Scientist: The target is a STAS-like domain-containing protein from Bacillaceae: MGRLVKLHIKDYVDQVYSNDDGVVIYQRLKNELENSNKVSVSFQDIKALNSSFINSAFVELLNDYDFQFIKENLSFVDSTKAINNTIKSRFSFEIDERKQYV

The starting minibinder is: MSKRERRLDIEIELAFFIPGYEKFNEDGPLEITEEELDEIERMMREGADPEEILRYLERIRNR

The two are predicted to dock like this:
């Protein structure tokens, strides 16, 4: 059983707008998940972001893992309702397109 | 929204944003009626604490 790791986004990126910002976070997540760790991603000190960041940081994981794995190993904390809705919307759309319903 | 899409939205919300759902889910799948889904969505919309949502899910499992 791996550990639960809290990943503070602002420890690694100054901004959360571009695909490049997201790639930094994706690489950190991929490393933790490959080491059998679960990750709780913290949006502390983040008030706004866009879907480009969400896509490259988190939705990209669907290319590496199915949704069942992601829902068991990834969670989000210290966010706003708007951030949560963006995450949910992007994952819902992509999971539906890939037919990965649980 | 289809029933499939509604259930996916709820599952994402529970898994990503409700602390403790992971451990609850280790006890196996839960068959949830449409009325029970309505209540879960109401609780989420009204900002219920995660513990309150998990207690409701436990009641469903034990009904």
């Amino acid at each position: 059983m791996g550990r639960l790791v809290k990943l503070h986004i602002k420890d690694y990126v100054d901004q959360v707008y571009s695909n490049d910002d997201g790639v930094v976070i994706y690489q950190r997540l991929k490393n933790e998940l490959e080491n059998s760790n679960k990750v709780s991603v913290s949006f502390q000190d983040i008030k706004a972001l866009n879907s480009s960041f969400i896509n490259s940081a988190f939705v990209e994981l669907l290319n590496d893992y199915d949704f069942q794995f992601i829902k068991e190993n990834l969670s989000f904390v210290d966010s706003t309702k708007a951030i949560n809705n963006t995450i949910k919307s992007r994952f819902s759309f992509e999971i539906d397109e890939r037919k990965q319903y649980v | 929204m289809s029933k499939r899409e509604r259930r996916l939205d709820i599952e994402i919300e529970l898994a990503f944003f409700i602390p403790g759902y992971e451990k609850f889910n280790e006890d196996g799948p839960l068959e949830i009626t449409e009325e029970e889904l309505d209540e879960i969505e109401r609780m989420m919309r009204e900002g219920a604490d995660p513990e309150e949502i998990l207690r409701y899910l436990e009641r469903i499992r034990n009904r």

Colleague: Every structure and every effect on binding here is a computational prediction rather than a measurement.

Scientist: Does the binder gain or lose affinity with arginine 4 to leucine, isoleucine 12 to valine, glutamate 13 to aspartate and glutamate 22 to aspartate?

Colleague: It loses much of its predicted affinity. In the parent, Arg4 and Glu13 form salt bridges with target Asp96 and Lys88, Ile12 nestles against target Phe67 and Phe91, and Glu22 only grazes the surface. The variant has no reliable placement. Shorter side chains may fall short of their partners, but no single replacement can be blamed.

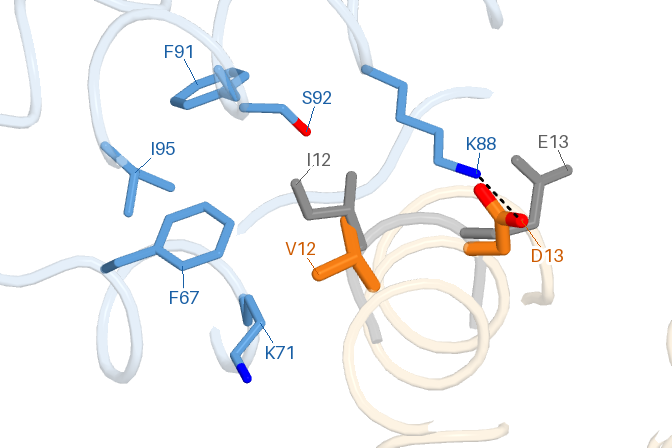
Isoleucine 12 to valine and glutamate 13 to aspartate, with old side chains gray, new ones orange, and target residues including Phe67, Lys88 and Phe91 blue. In every panel, a dashed line is a polar contact in that particular model; the description keeps to bonds found in a majority of the models.

Scientist: How do alanine 15 to glutamate and phenylalanine 17 to asparagine alter recognition?

Colleague: Predicted recognition worsens sharply, leaving the binding geometry uncertain. The parent's Ala15 touches target Lys71, and its Phe17 lies against target Phe76, Asn84 and Ile87. Asparagine probably covers that largely hydrophobic patch poorly, and glutamate may crowd the alanine's site.

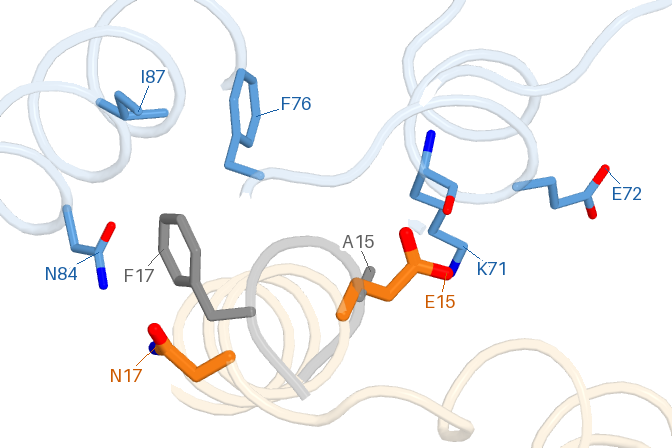
Alanine 15 to glutamate and phenylalanine 17 to asparagine, overlaid on the parent's pose near target Lys71 and Phe76.

Scientist: I'm considering ordering aspartate 9 to arginine with glutamate 11 to tyrosine. Does it bind better or worse than the parent?

Colleague: Worse; predicted binding drops. Binder Arg9 hydrogen-bonds to target Ser92, but binder Tyr11 finds no lasting partner, whereas Glu11 pairs with target Lys71 and touches Val102. Losing that salt bridge plausibly outweighs the gain.

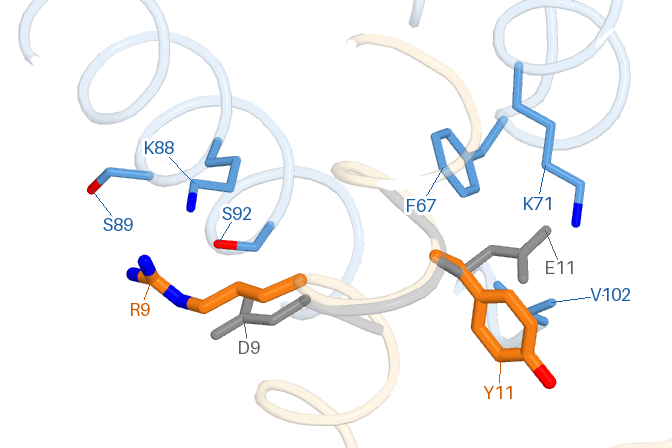
Aspartate 9 to arginine and glutamate 11 to tyrosine, near target Lys71, Ser92 and Val102.

Scientist: Tell me whether aspartate 9 to leucine gains or loses affinity.

Colleague: It gains predicted affinity and becomes the parent. This first-helix position shifts its packing from target Lys88 to Ser92, while binder Phe17 picks up Lys88. The added packing seems to outweigh losing binder Arg4's salt bridge to target Asp96.

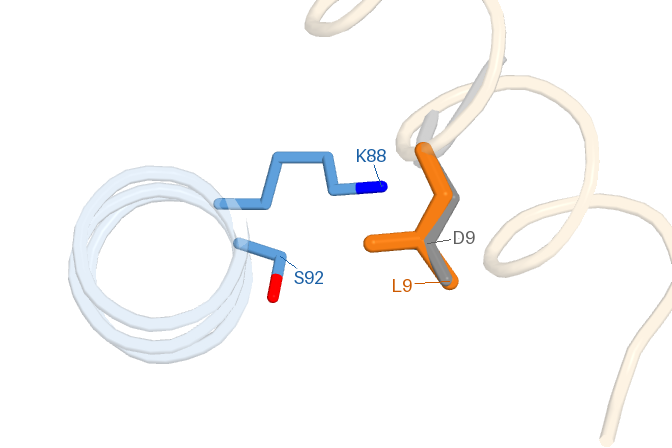
Aspartate 9 to leucine, beside target Lys88 and Ser92.

Scientist: How does phenylalanine 17 to leucine alter recognition?

Colleague: Modelled recognition worsens greatly. Leucine still meets target Asn84 and Lys88 but no longer reaches Phe76 or Ile87. Being hydrophobic is apparently insufficient here: the patch seems to need the ring's length and broad face.

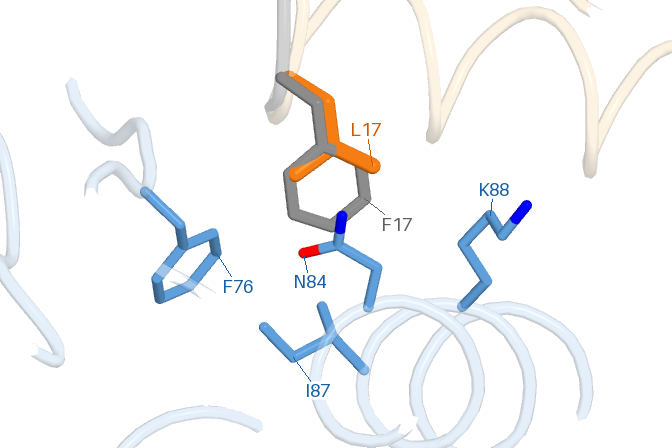
Phenylalanine 17 to leucine, among target Phe76, Asn84, Ile87 and Lys88.

Scientist: Would a variant with arginine 4 to glutamate and phenylalanine 17 to glutamate bind better or worse?

Colleague: Far worse, by prediction, with no dependable complex. The parent's Arg4 packs against and hydrogen-bonds to target Tyr101. Glutamate there could repel nearby target Asp96, while at binder position 17 it offers a charge to a mostly nonpolar surface.

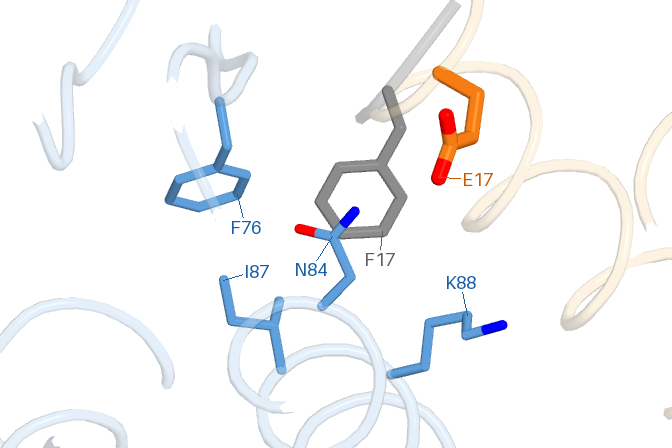
Phenylalanine 17 to glutamate, overlaid on the parent's pose near target Phe76 and Ile87.

Scientist: Do leucine 8 to serine and phenylalanine 16 to serine gain or lose affinity?

Colleague: Computed affinity falls steeply, and no clear binding mode emerges. The parent's Leu8 touches target Ser92 and Ile95; its Phe16 sits among target Ile70, Phe76, Ile87 and Phe91. Small, polar serines probably leave both sites underfilled.

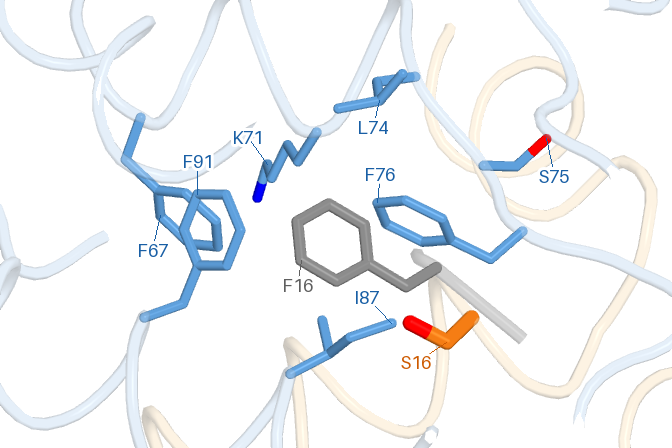
Phenylalanine 16 to serine, overlaid on the parent's pose near target Phe76, Ile87 and Phe91.

Scientist: What do isoleucine 12 to tyrosine and alanine 15 to glutamate do to recognition?

Colleague: It is predicted to worsen severely, and the binder cannot be placed reliably. The parent's Ile12 fits between target Phe67, Lys88, Phe91 and Ser92, where tyrosine may be too bulky. However, binder Glu15 also appears in an earlier poor variant and could be responsible.

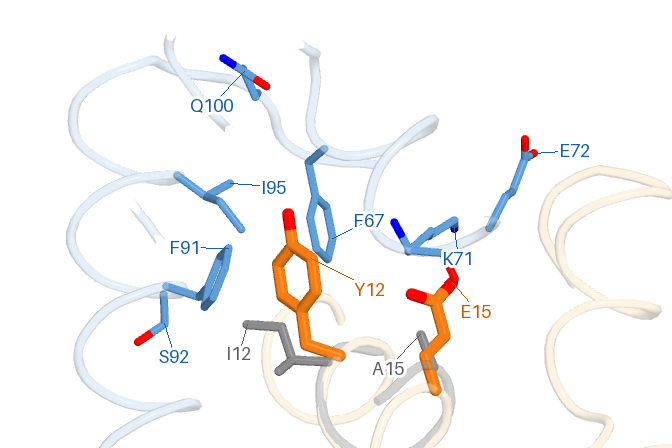
Isoleucine 12 to tyrosine and alanine 15 to glutamate, overlaid on the parent's pose near target Phe67, Lys71 and Phe91.

Scientist: Suppose I order glutamate 26 to lysine with isoleucine 32 to proline. Better or worse?

Colleague: Better; predicted binding improves, and both carry forward. Neither position, in the second helix and a loop respectively, holds a target contact before or after. Binder Asn25 newly touches target Lys71 and hydrogen-bonds to its backbone, so the benefit may be indirect, perhaps through repositioning that helix.

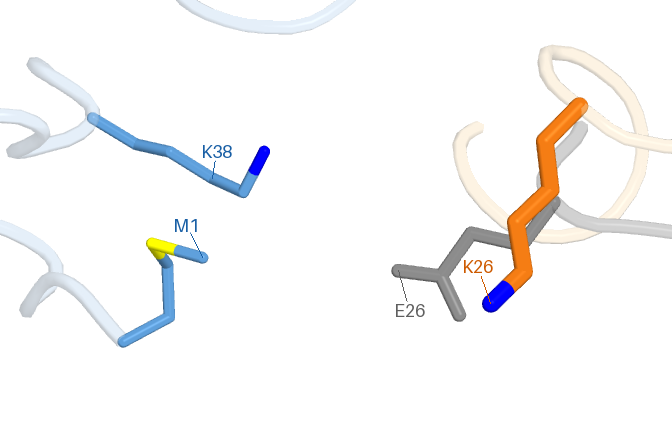
Glutamate 26 to lysine, with target Met1 and Lys38.

Scientist: Is affinity gained or lost with phenylalanine 16 to glycine?

Colleague: Predicted affinity drops drastically, with no trustworthy pose. The parent's ring fills a hydrophobic pocket lined by target Phe67, Ile70, Phe76, Ile87 and Phe91, and its backbone hydrogen-bonds to that of Phe76. Glycine presumably empties the pocket and may also loosen the helix.

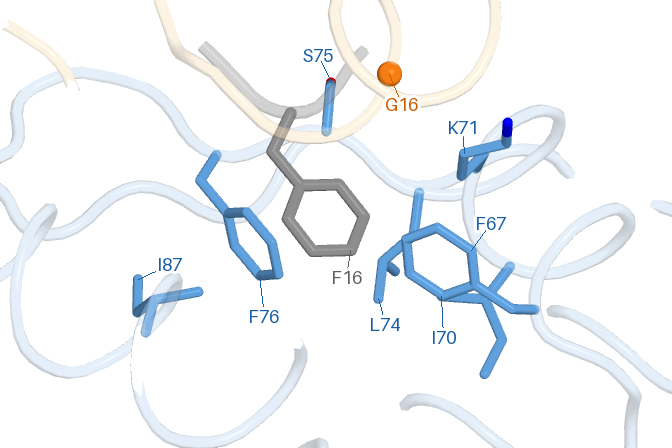
Phenylalanine 16 to glycine, near target Phe67, Ile70, Phe76 and Ile87.

Scientist: How does recognition respond to lysine 3 to glutamate, alanine 15 to serine, glutamate 22 to lysine and methionine 44 to leucine?

Colleague: Predicted recognition improves, making this the parent. Binder Lys22, unlike the glutamate, reaches from the second helix to hydrogen-bond to the target backbone at Lys71 and Leu74 and rest against Glu72. An amine suits backbone carbonyls beside an acidic residue, though its contribution isn't isolated. On the binder, Ser15 keeps alanine's contact, positions 3 and 44 stay off the interface, and Asn25 lets go, while Arg45 gains a backbone hydrogen bond with target Lys81.

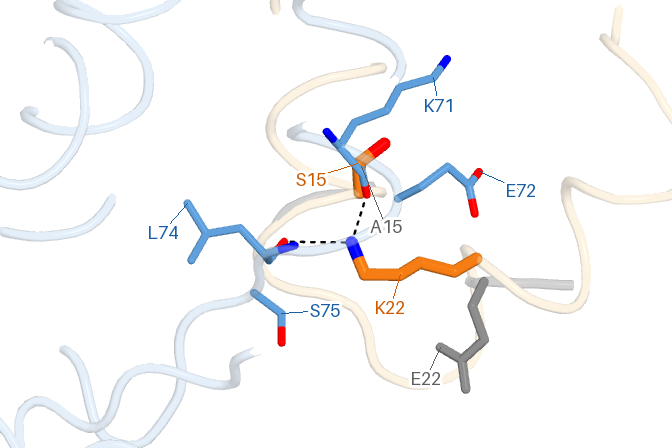
Alanine 15 to serine and glutamate 22 to lysine, near target Lys71, Glu72 and Leu74.

Scientist: I'm weighing leucine 9 to isoleucine, glutamate 13 to tyrosine, lysine 22 to serine and asparagine 62 to arginine. Does that variant bind better or worse?

Colleague: Worse; expected binding drops. Binder Ile9 keeps target Lys88 but loses Ser92, tyrosine gives up the salt bridge to Lys88, and serine lacks the lysine's hydrogen bonds to the target backbone. Position 62 stays out of contact. Any of the lost interactions could contribute.

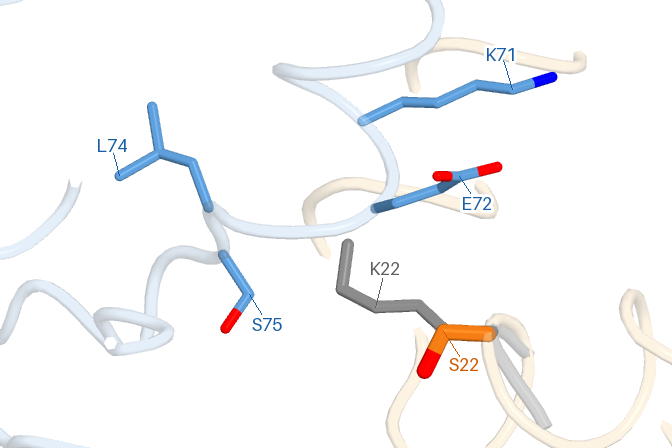
Lysine 22 to serine, near target Lys71, Glu72 and Leu74.

Scientist: Tell me whether aspartate 49 to serine gains or loses affinity.

Colleague: Neither; predicted affinity is about the same, and the parent stays. This loop position doesn't engage the target with either side chain.

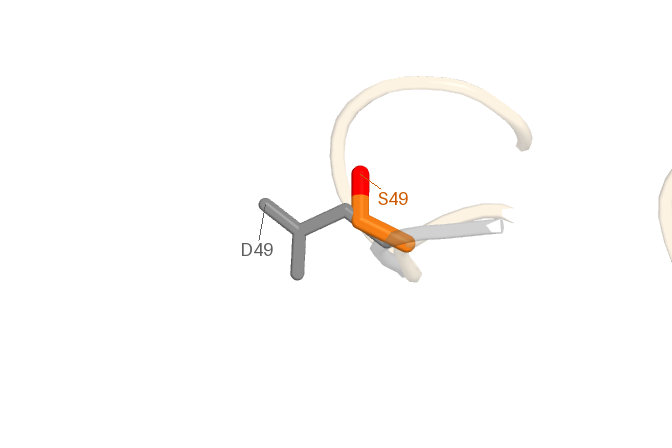
Aspartate 49 to serine, with no target residue close enough to draw.

Scientist: How do leucine 9 to glutamate and arginine 45 to glutamate alter recognition?

Colleague: Modelled recognition is essentially unchanged, so neither is kept. Binder Glu9 lies against target Lys88 and Ser92, as leucine now does, suggesting that reach matters more there than hydrophobicity. Position 45, in the third helix, still bonds to target Lys81 through its own backbone, which may explain why reversing its charge is tolerated.

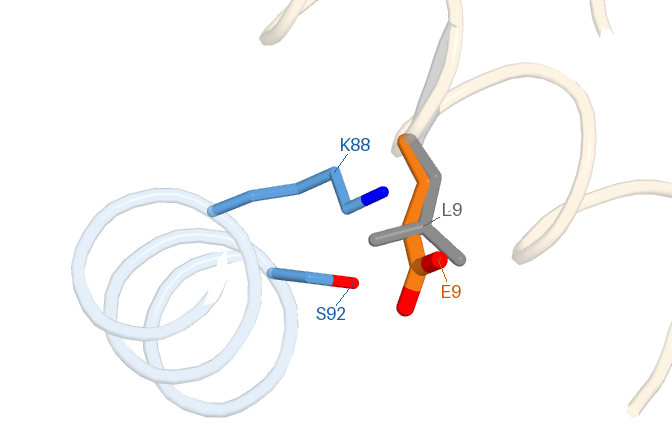
Leucine 9 to glutamate, beside target Lys88 and Ser92.

Scientist: If I order arginine 4 to valine with phenylalanine 16 to serine, is binding better or worse?

Colleague: It is predicted to be far worse, and the docking becomes uncertain. Valine cannot reproduce binder Arg4's salt bridge to target Asp96, present again in this parent. Given the glycine result, though, removing the ring at position 16 could alone account for the drop.

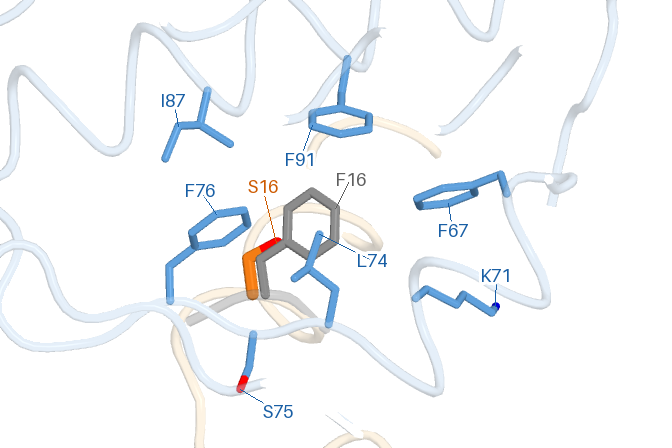
Phenylalanine 16 to serine, overlaid on the parent's pose near target Phe67, Phe76 and Phe91.

Scientist: Does affinity rise or fall with leucine 8 to serine, leucine 9 to tryptophan, glutamate 11 to glycine and lysine 22 to tryptophan?

Colleague: Computed affinity falls a long way, without a credible arrangement of the complex. The variant removes the side chains that cover target Ile95 and Val102, pair with Lys71, and bond to the backbone around Glu72. The large tryptophans may also crowd the interface, but these effects can't be separated.

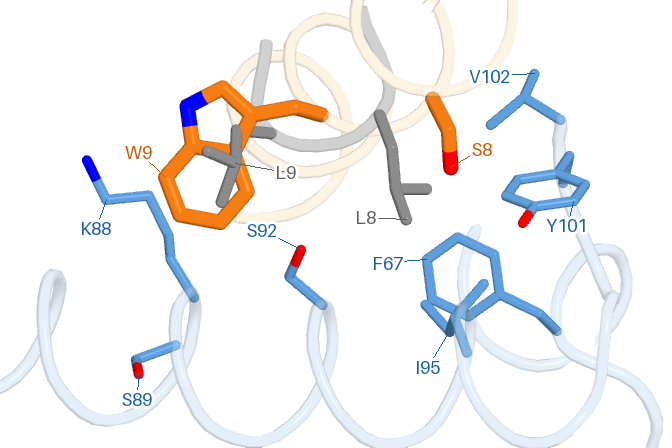
Leucine 8 to serine and leucine 9 to tryptophan, near target Lys88, Ser92, Ile95 and Val102.

Scientist: How does glutamate 13 to arginine alter recognition?

Colleague: Predicted recognition worsens greatly. Arginine still touches target Lys88, but a salt bridge becomes a meeting of two positive charges, which probably repel. Binder Arg45 also loses its backbone hydrogen bond to target Lys81.

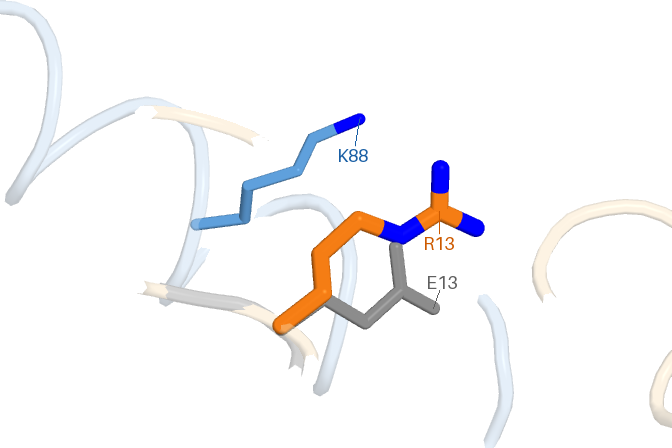
Glutamate 13 to arginine, beside target Lys88.

Scientist: I'm deciding whether to order leucine 8 to proline with lysine 22 to glycine. Better or worse than the parent?

Colleague: Far worse in predicted binding, with no settled position on the target. Proline likely distorts the first helix where leucine meets target Ser92, Ile95 and Val102, and glycine has no side chain to reach the target backbone. Either could be responsible.

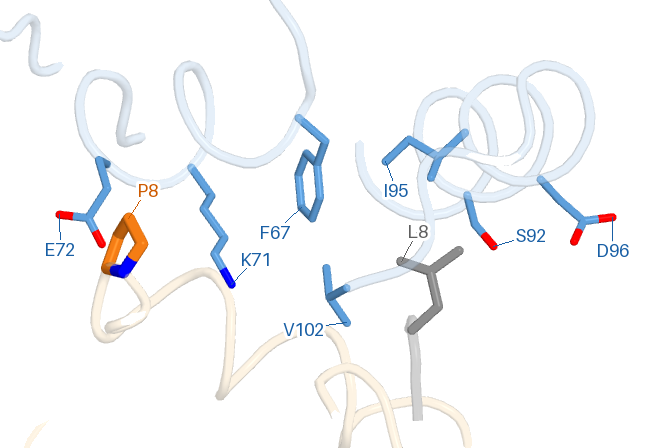
Leucine 8 to proline, overlaid on the parent's pose near target Ser92, Ile95 and Val102.

Scientist: Which design is best overall?

Colleague: The current parent, predicted to bind far better than the start. It carries Glu3, Leu9, Ser15, Lys22, Lys26, Pro32 and Leu44, and its sequence is: MSERERRLLIEIELSFFIPGYKKFNKDGPLEPTEEELDEIERMLREGADPEEILRYLERIRNR

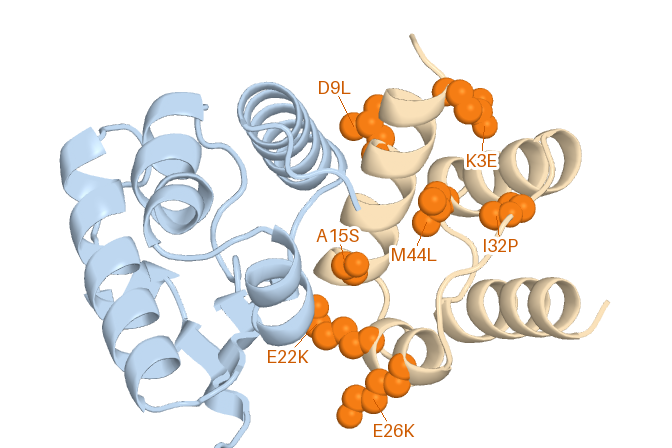
The whole final complex, target pale blue and binder pale orange, with side chains that differ from the start as orange spheres.

Scientist: So what does this target want from a binder?

Colleague: The predictions favor a first helix with a hydrophobic face. Binder Phe16 fills the pocket around target Phe67, Phe76 and Phe91, and binder Phe17 covers the neighbouring patch; single replacements point to both rings as crucial. Aliphatic Leu8 and Ile12 extend that binder face toward target Ile95, though their evidence comes from combined replacements.

Around it, they favor complementary charges: binder Glu13 for target Lys88 most clearly, then binder Glu11 for target Lys71 and, less certainly, binder Arg4 for target Asp96. Binder position 9 suits a side chain that packs against target Ser92, such as leucine or glutamate, position 15 a small one, and position 22 a lysine that reaches the target backbone.

They argue against shrinking either phenylalanine or putting a positive charge at position 13 and, more tentatively, against serine or proline at 8, resizing the residue at 12, and glutamate at 15.